# A nanobody against a bacterial DUF6922 domain

The surface this nanobody covers on its target, a bacterial DUF6922 domain-containing protein, is built mostly from helices. Aromatic and aliphatic side chains form its middle, with lysines, asparagines and exposed backbone around the edge.

Target sequence: MRKLPYFLEKYFWDVDFPGIDKKTYSAFIIERILEFGDKKSIRWMMNSFNLDEIKEVIIASRILSKKSANFWQIIFKIERDNILCFRKPSLQKQKMIWKY

Starting nanobody: EVQLVESGGGLVQPGGSLRLSCTASGMIDSILGMGWYRQAPGNQRELAATIYGESNTEYADSVKGRFTISRDKNTVYLQMNSLKPEDTAVYYCHLIKLRSSFTYPQYWGQGTQVTVSS

In silico complex, binder last:
């Protein structure tokens, strides 16, 4: 059984929550918890995914807020040059160009 | 308020072993991570090992394969095997408190001396 605990449902308002599989959607789940998670959700994340997986989401995310990315970068001692949103300051000043 | 009580330091010959322990007083559900930093004379304090949650571990390259960190609730242990003179340092227990406000209060123990010498 790879279904998520019920207390996470509030973070996945825009999808079919019962359809979210922990293994298949790991990066998506981690990203939401890093951005919005409370103490309980963060503890679950730290016990449910490998540290390398969590770090990779921090490094590669284009949608984490700069505040969240900075916080977790400090916690996990990630080199700032590895984090995507910090490597291109001009894109950050342009409010990050994204395609819909 | 968190207080950290360390034990297990001492003098050991090269190749020997020591086991450090550190117990935190406080709310167990507010701990993001616990670990050990070390500081040799004239050097900055550096990470030796950290455990996040129950099993997510990180080690300095210099101790990988020789040191093992583990945690049981509010107590963190560092099993130190195959000790070398370069491991000589004061070892500080470290705790990162889990907060929901993007603050991360950190707490440090008083330190326990580990000396590896023939």
């Amino acid at each position: 059984m790879r279904k998520l605990p019920y207390f996470l449902e509030k973070y996945f308002w825009d999808v079919d929550f019962p359809g979210i599989d922990k293994k298949t959607y790991s990066a998506f789940i981690i990203e939401r918890i890093l951005e919005f998670g409370d103490k309980k959700s963060i503890r679950w994340m730290m016990n449910s995914f490998n540290l390398d997986e969590i770090k990779e989401v921090i490094i590669a995310s284009r949608i984490l807020s700069k505040k969240s990315a900075n916080f977790w970068q400090i916690i996990f001692k990630i080199e700032r040059d590895n984090i995507l949103c910090f490597r291109k300051p001009s894109l950050q000043k342009q409010k990050m160009i994204w395609k819909y | 308020e968190v207080q950290l009580v360390e034990s297990g330091g001492g003098l050991v010959q090269p190749g020997g072993s020591l086991r450090l322990s550190c117990t935190a007083s406080g709310m167990i559900d507010s701990i993001l991570g616990m670990g050990w930093y070390r500081q040799a004379p004239g050097n900055q304090r550096e990470l030796a090992a950290t455990i996040y949650g129950e099993s997510n571990t990180e080690y300095a390259d210099s101790v990988k394969g020789r040191f093992t960190i583990s945690r049981d609730k509010n107590t963190v242990y560092l099993q130190m095997n195959s000790l070398k003179p370069e491991d000589t340092a004061v070892y500080y227990c470290h705790l990162i408190k889990l907060r929901s406000s993007f603050t991360y209060p950190q707490y440090w123990g008083q330190g326990t001396q580990v000396t590896v010498s023939s």

Numbering runs sequentially along each chain, not by an antibody scheme. Every structure and outcome here is a computed prediction, and none is a laboratory measurement.

At the start, the binder's Leu32 (CDR1), Tyr52 (CDR2), and Leu98, Phe102 and Tyr104 (CDR3) cover the hydrophobic middle, while its Asn56 and Glu58 (CDR2) make polar contacts at the edge. Each variant is built on, and compared with, the running best.

## The edge at target Asn47

For predicted binding to the target, S30G/E54D/S101Q is beneficial. In the binder's CDR3, Gln101 reaches the backbone of target Glu35 with a hydrogen bond that serine did not make, and Leu98 gains contact with target Phe71. Binder Asp54 keeps glutamate's contacts with target Asn47, while Gly30 only grazes target Lys39. No mutation can be credited alone, and all three carry forward.

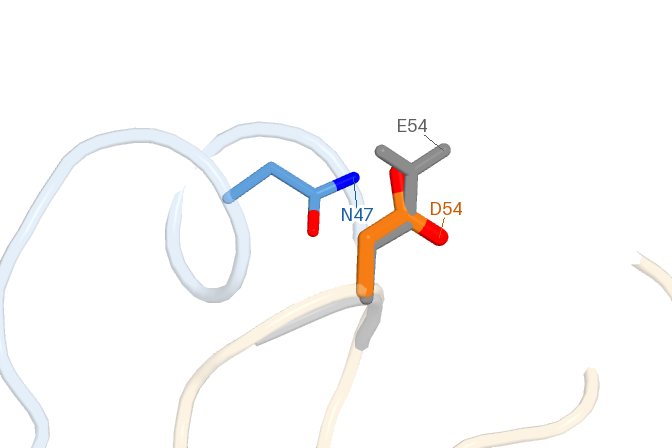
E54D beside target Asn47, with the old side chain in gray, the new one in orange and target residues in blue. Here and below, any dashes link polar atoms that lie close in one sampled model; the text follows the consensus of the predictions, so the two can differ.

S55I: a better binder, by prediction. The binder's Ser55 had no lasting contact, whereas isoleucine rests against target Asn47, and neighboring Asp54 gains a further hydrogen bond to that residue. The branched side chain may steady this CDR2 turn, outweighing the lost contacts of binder Tyr52 with target Met46 and binder Glu58 with target Leu51. Ile55 is kept.

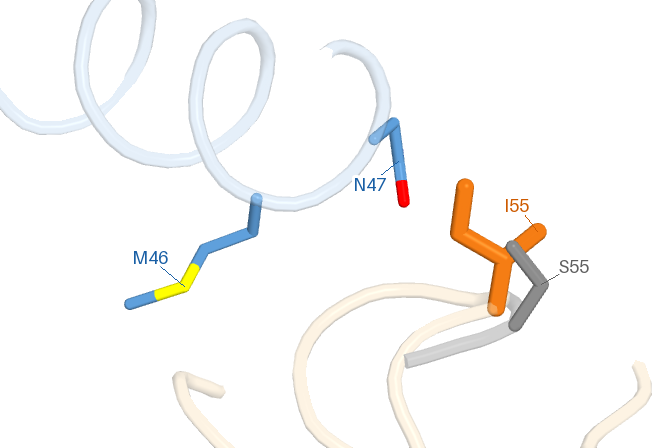
S55I with target Met46 and Asn47.

## The hydrophobic face and adjoining backbone

For the G30Y/Y52A variant, predicted binding deteriorates sharply, and no reliable complex emerges. The binder's Tyr52 lay against target Leu51 and Phe76 and hydrogen-bonded to Lys77 and the Ile75 backbone. Alanine can do little of this, although the bulky Tyr30 may share the blame.

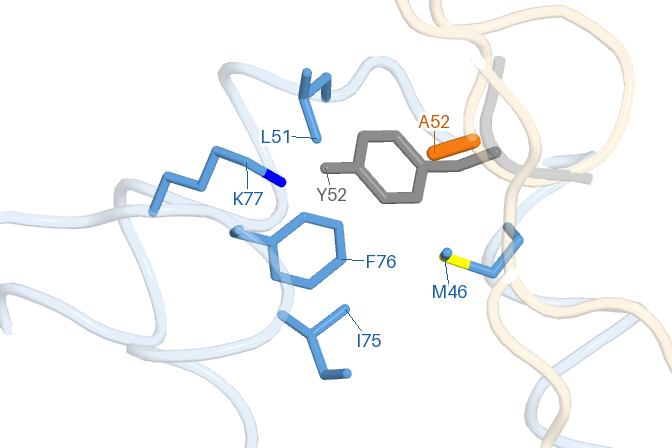
Y52A with target Met46, Leu51, Ile75, Phe76 and Lys77.

With I55L/F102L/Y104M, modelled affinity falls far below the running best, and the binder's placement becomes uncertain. Its Phe102 covered target Lys67, Ser68 and Phe71, and its Tyr104 covered Phe71, Ile74 and Ile75. The replacements remain hydrophobic but lack flat rings, a plausible cost that cannot be separated from the change at 55.

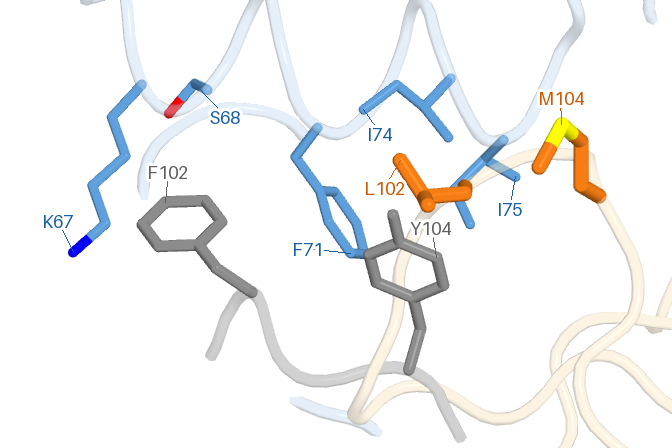
F102L and Y104M, overlaid on the earlier design's pose, with target Lys67, Ser68, Phe71, Ile74 and Ile75.

I55N/Y104L is predicted to be strongly detrimental, again leaving no dependable binding mode. The binder gives up both the isoleucine against target Asn47 and the ring over target Phe71, Ile74 and Ile75. Either loss could be responsible.

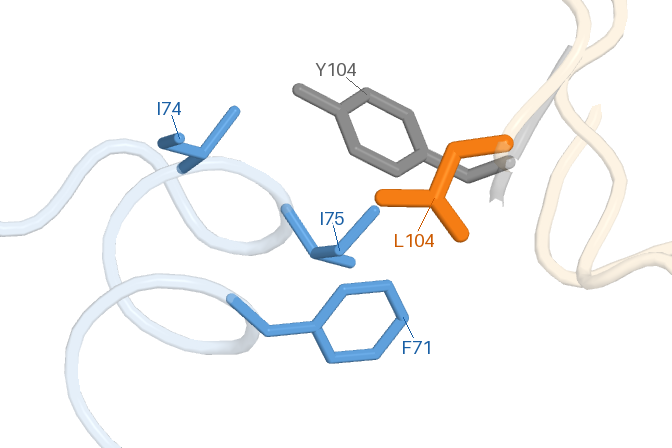
Y104L, overlaid on the earlier design's pose, with target Phe71, Ile74 and Ile75.

N56L/T103D: a much worse binder in the prediction, with no trustworthy placement. The binder's Asn56 hydrogen-bonded to the backbone of target Met46, Phe49 and Leu51. Leucine is similar in size but has no amide to satisfy those groups. This seems the likelier cause, since binder Thr103 only brushed target Phe71.

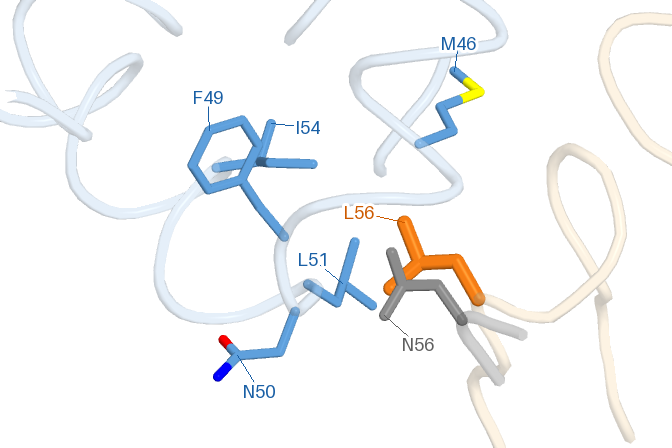
N56L with target Met46, Phe49, Asn50, Leu51 and Ile54.

For L32M/R99W, computed binding deteriorates. Binder Leu32 lightly touched target Ile42, Met46, Phe71 and Ile75, and methionine settles against Trp72 and Ile75. In CDR3, Trp99 only skims target Lys39, losing the backbone hydrogen bond seen with arginine. Larger hydrophobic side chains bring no net gain here, though which is at fault is unresolved.

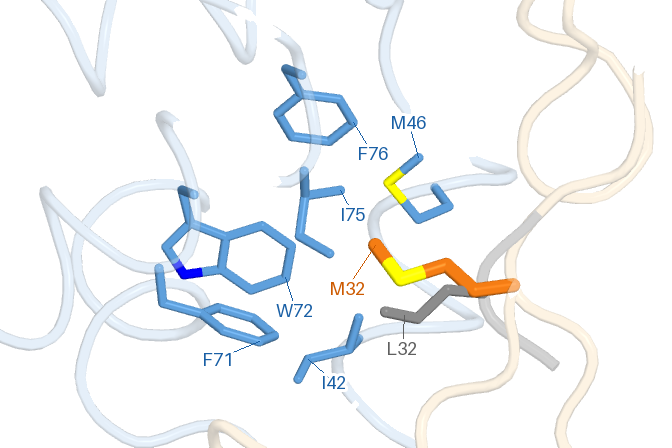
L32M with target Ile42, Met46, Phe71, Trp72, Ile75 and Phe76.

## The rim at target Lys39 and Asn47

Variant I55N/R99V has a predicted affinity far below the running best and cannot be placed reliably. It replaces both the binder's nonpolar contact with target Asn47 and the arginine whose backbone bonded to target Lys39. Asn55 has now appeared twice with this result, making it a suspect.

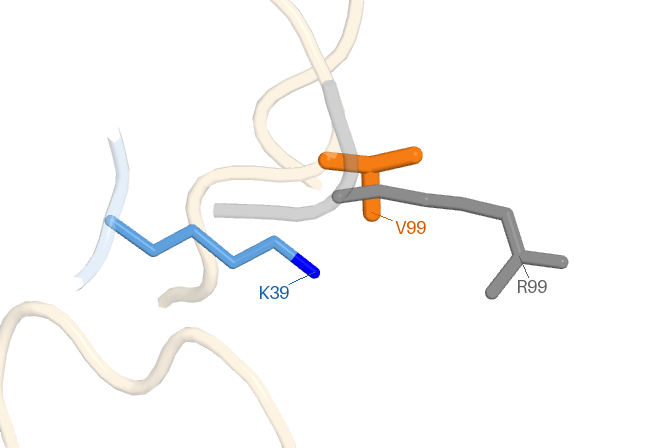
R99V, overlaid on the earlier design's pose, with target Lys39.

For modelled binding, I55G is severely detrimental, and no convincing complex remains. Glycine removes the binder side chain that rested on target Asn47. Serine lacked that contact too, yet supported a complex, so added flexibility in the CDR2 turn probably contributes.

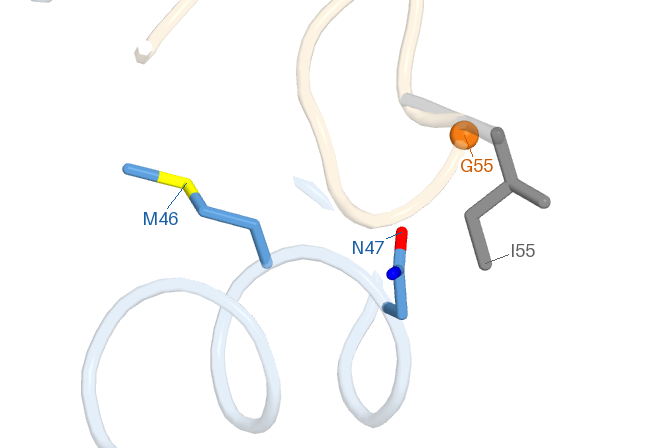
I55G, overlaid on the earlier design's pose, with target Met46 and Asn47.

T103E: essentially no change in predicted binding. Glutamate gives up threonine's faint contact with target Phe71, and binder Arg99 loses its backbone bond to target Lys39. Position 103 thus seems to tolerate an acid, which points further toward Asn56 in the N56L/T103D result. The running best keeps threonine.

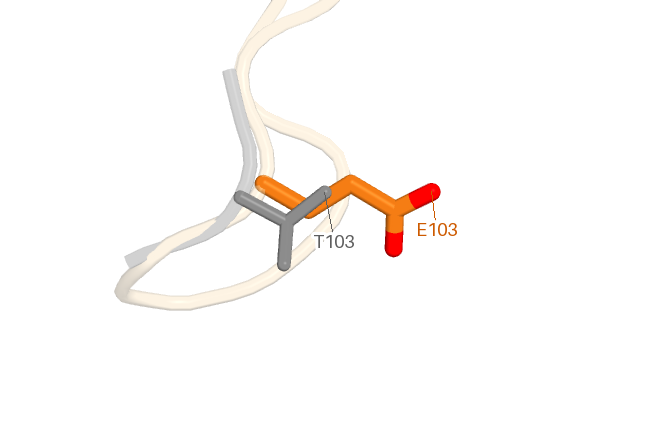
T103E, with no target residue near enough to be drawn.

For the G30D variant, binding is expected to deteriorate. Where glycine grazed target Lys39, aspartate forms salt bridges with Lys39 and Arg43, but the binder's Asp29 loses its own bridge to Lys39. The adjacent acids may compete, or CDR1 may need glycine's conformational freedom. New salt bridges need not add up to a better interface.

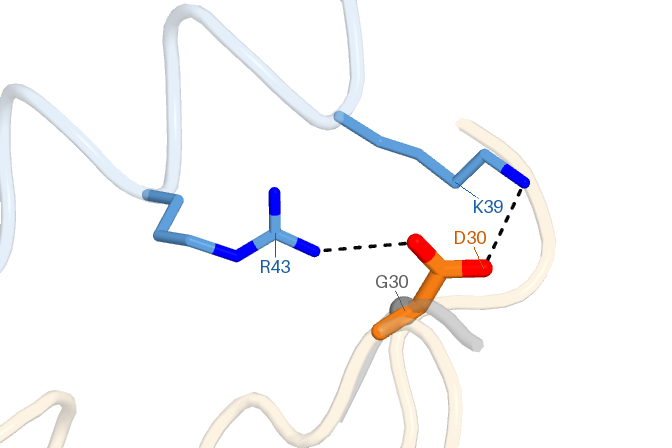
G30D with target Lys39 and Arg43.

With G33S/R99V, predicted affinity rises above the running best. Binder Ser33, like glycine, makes no lasting target contact, and Val99 only brushes target Lys39. Binder Tyr52 gains packing against target Ile75, and Gln101 a hydrogen bond to target Ser68, while Phe102 and Tyr104 shed some contacts. These mixed shifts do not clearly explain the gain. Both mutations are kept, and the tolerance of Val99 further implicates Asn55 in the I55N/R99V result.

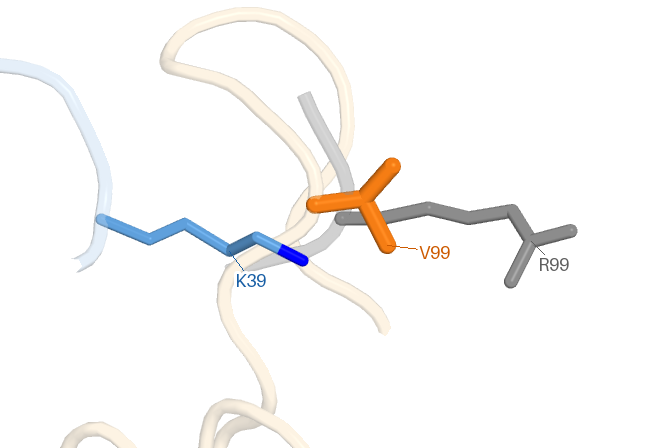
R99V with target Lys39.

## CDR2 between target Arg43 and Lys77

For computed binding, L32I/T50D/D54Y is detrimental. Binder Ile32 preserves leucine's contacts with target Met46 and Ile75, and Asp50 adds a salt bridge to target Lys77. Tyr54, however, retains only the backbone bond to target Asn47, losing aspartate's other contacts there and its salt bridge with target Arg43. That loss may dominate, even though binder Arg71 no longer sits near the like charge of Arg43.

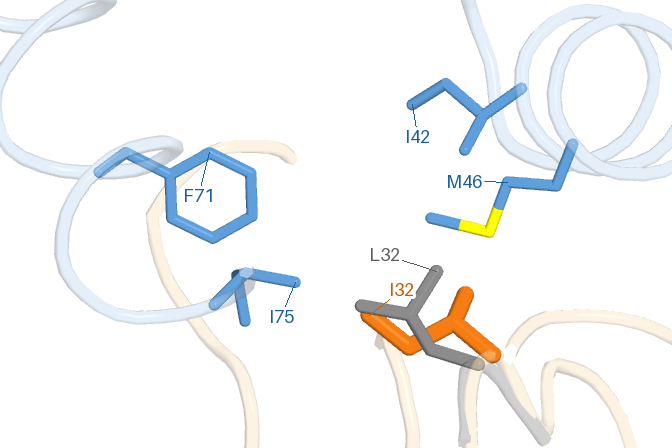
L32I with target Ile42, Met46, Phe71 and Ile75.

Y52I: a far worse binder by prediction, with no credible complex. Isoleucine is hydrophobic but lacks the reach and hydroxyl with which the binder's tyrosine engaged target Leu51, Ile75, Phe76 and Lys77. This single mutation shows that hydrophobicity alone is insufficient here, in keeping with the Y52A result.

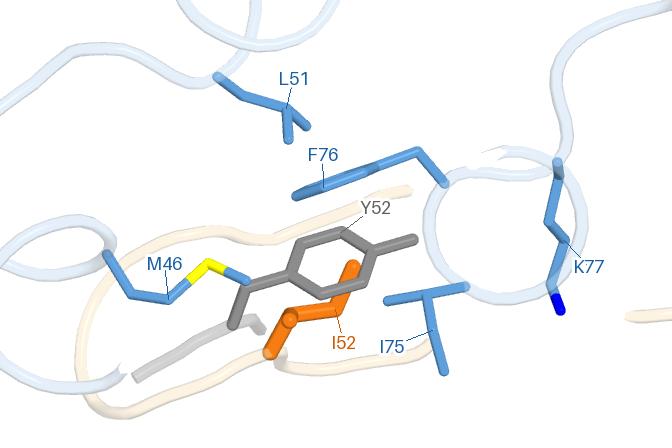
Y52I with target Met46, Leu51, Ile75, Phe76 and Lys77.

## CDR3 along target Phe71

For the S100A variant, predicted binding improves. Alanine drops serine's glancing contact with target Phe71, yet binder Phe102 regains target Ser68 and Phe71, and Tyr104 regains target Ile74. Binder Leu98 loses target Ile42, and Gln101 its bond to target Ser68. The benefit appears indirect, perhaps a reseating of the loop's rings, and Ala100 is carried forward.

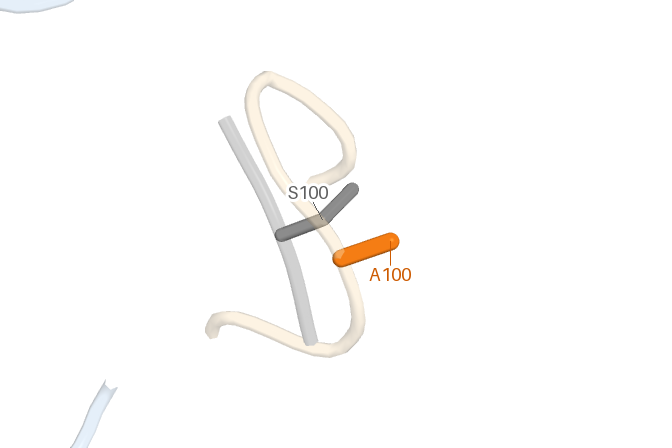
S100A, with no target residue close enough to appear.

With P105A, modelled affinity increases relative to the running best. Neither residue makes lasting contact with the target. Binder Phe102 adds contact with target Glu35, while Tyr52 loses its hydrogen bond to the target's Ile75 backbone. Removing proline's constraint may let CDR3 settle, though the contacts do not establish this. Ala105 is kept.

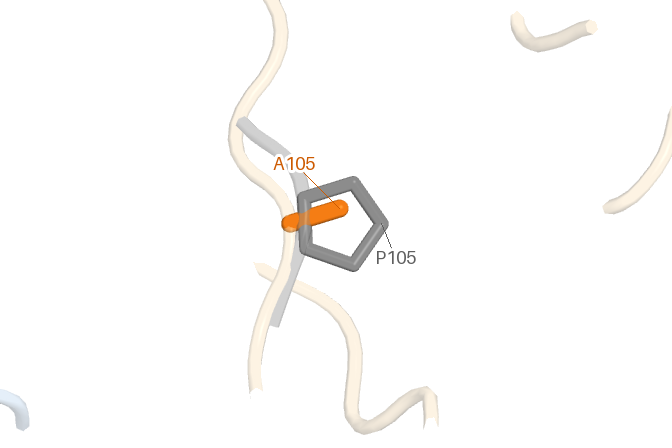
P105A, with no target residue within drawing range.

## The whole interface

The best design overall carries S30G/G33S/E54D/S55I/R99V/S100A/S101Q/P105A. It is predicted to bind far better than the start, with a confidently modelled interface.

Final nanobody: EVQLVESGGGLVQPGGSLRLSCTASGMIDGILSMGWYRQAPGNQRELAATIYGDINTEYADSVKGRFTISRDKNTVYLQMNSLKPEDTAVYYCHLIKLVAQFTYAQYWGQGTQVTVSS

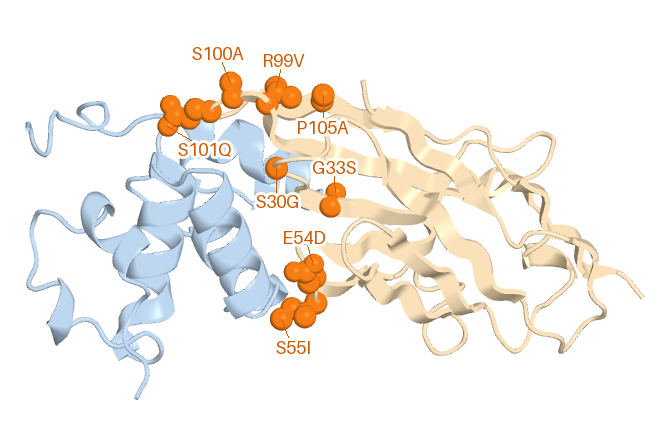
The final complex, with the target in pale blue, the binder in pale orange and side chains that differ from the start as orange spheres.

The predictions favor a binder with tyrosine at 52, spanning target Leu51, Ile75, Phe76 and Lys77, and isoleucine at 55 against target Asn47. Single mutations support both. Combined mutations suggest keeping the amide of Asn56 on the target's exposed backbone, Asp54 between target Arg43 and Asn47, and the rings of Phe102 and Tyr104 around target Phe71. Binder Leu32 and Leu98 complete the hydrophobic cover, while Asp29 and Glu58 pair with target Lys39 and Lys55.

Away from these anchors, the predictions favor glycine at binder position 30 and alanine at 100 and 105, probably for their effect on loop shape. They disfavor aliphatic replacements for the aromatic anchors, glycine and probably asparagine at 55, and an extra acid beside the binder's Asp29.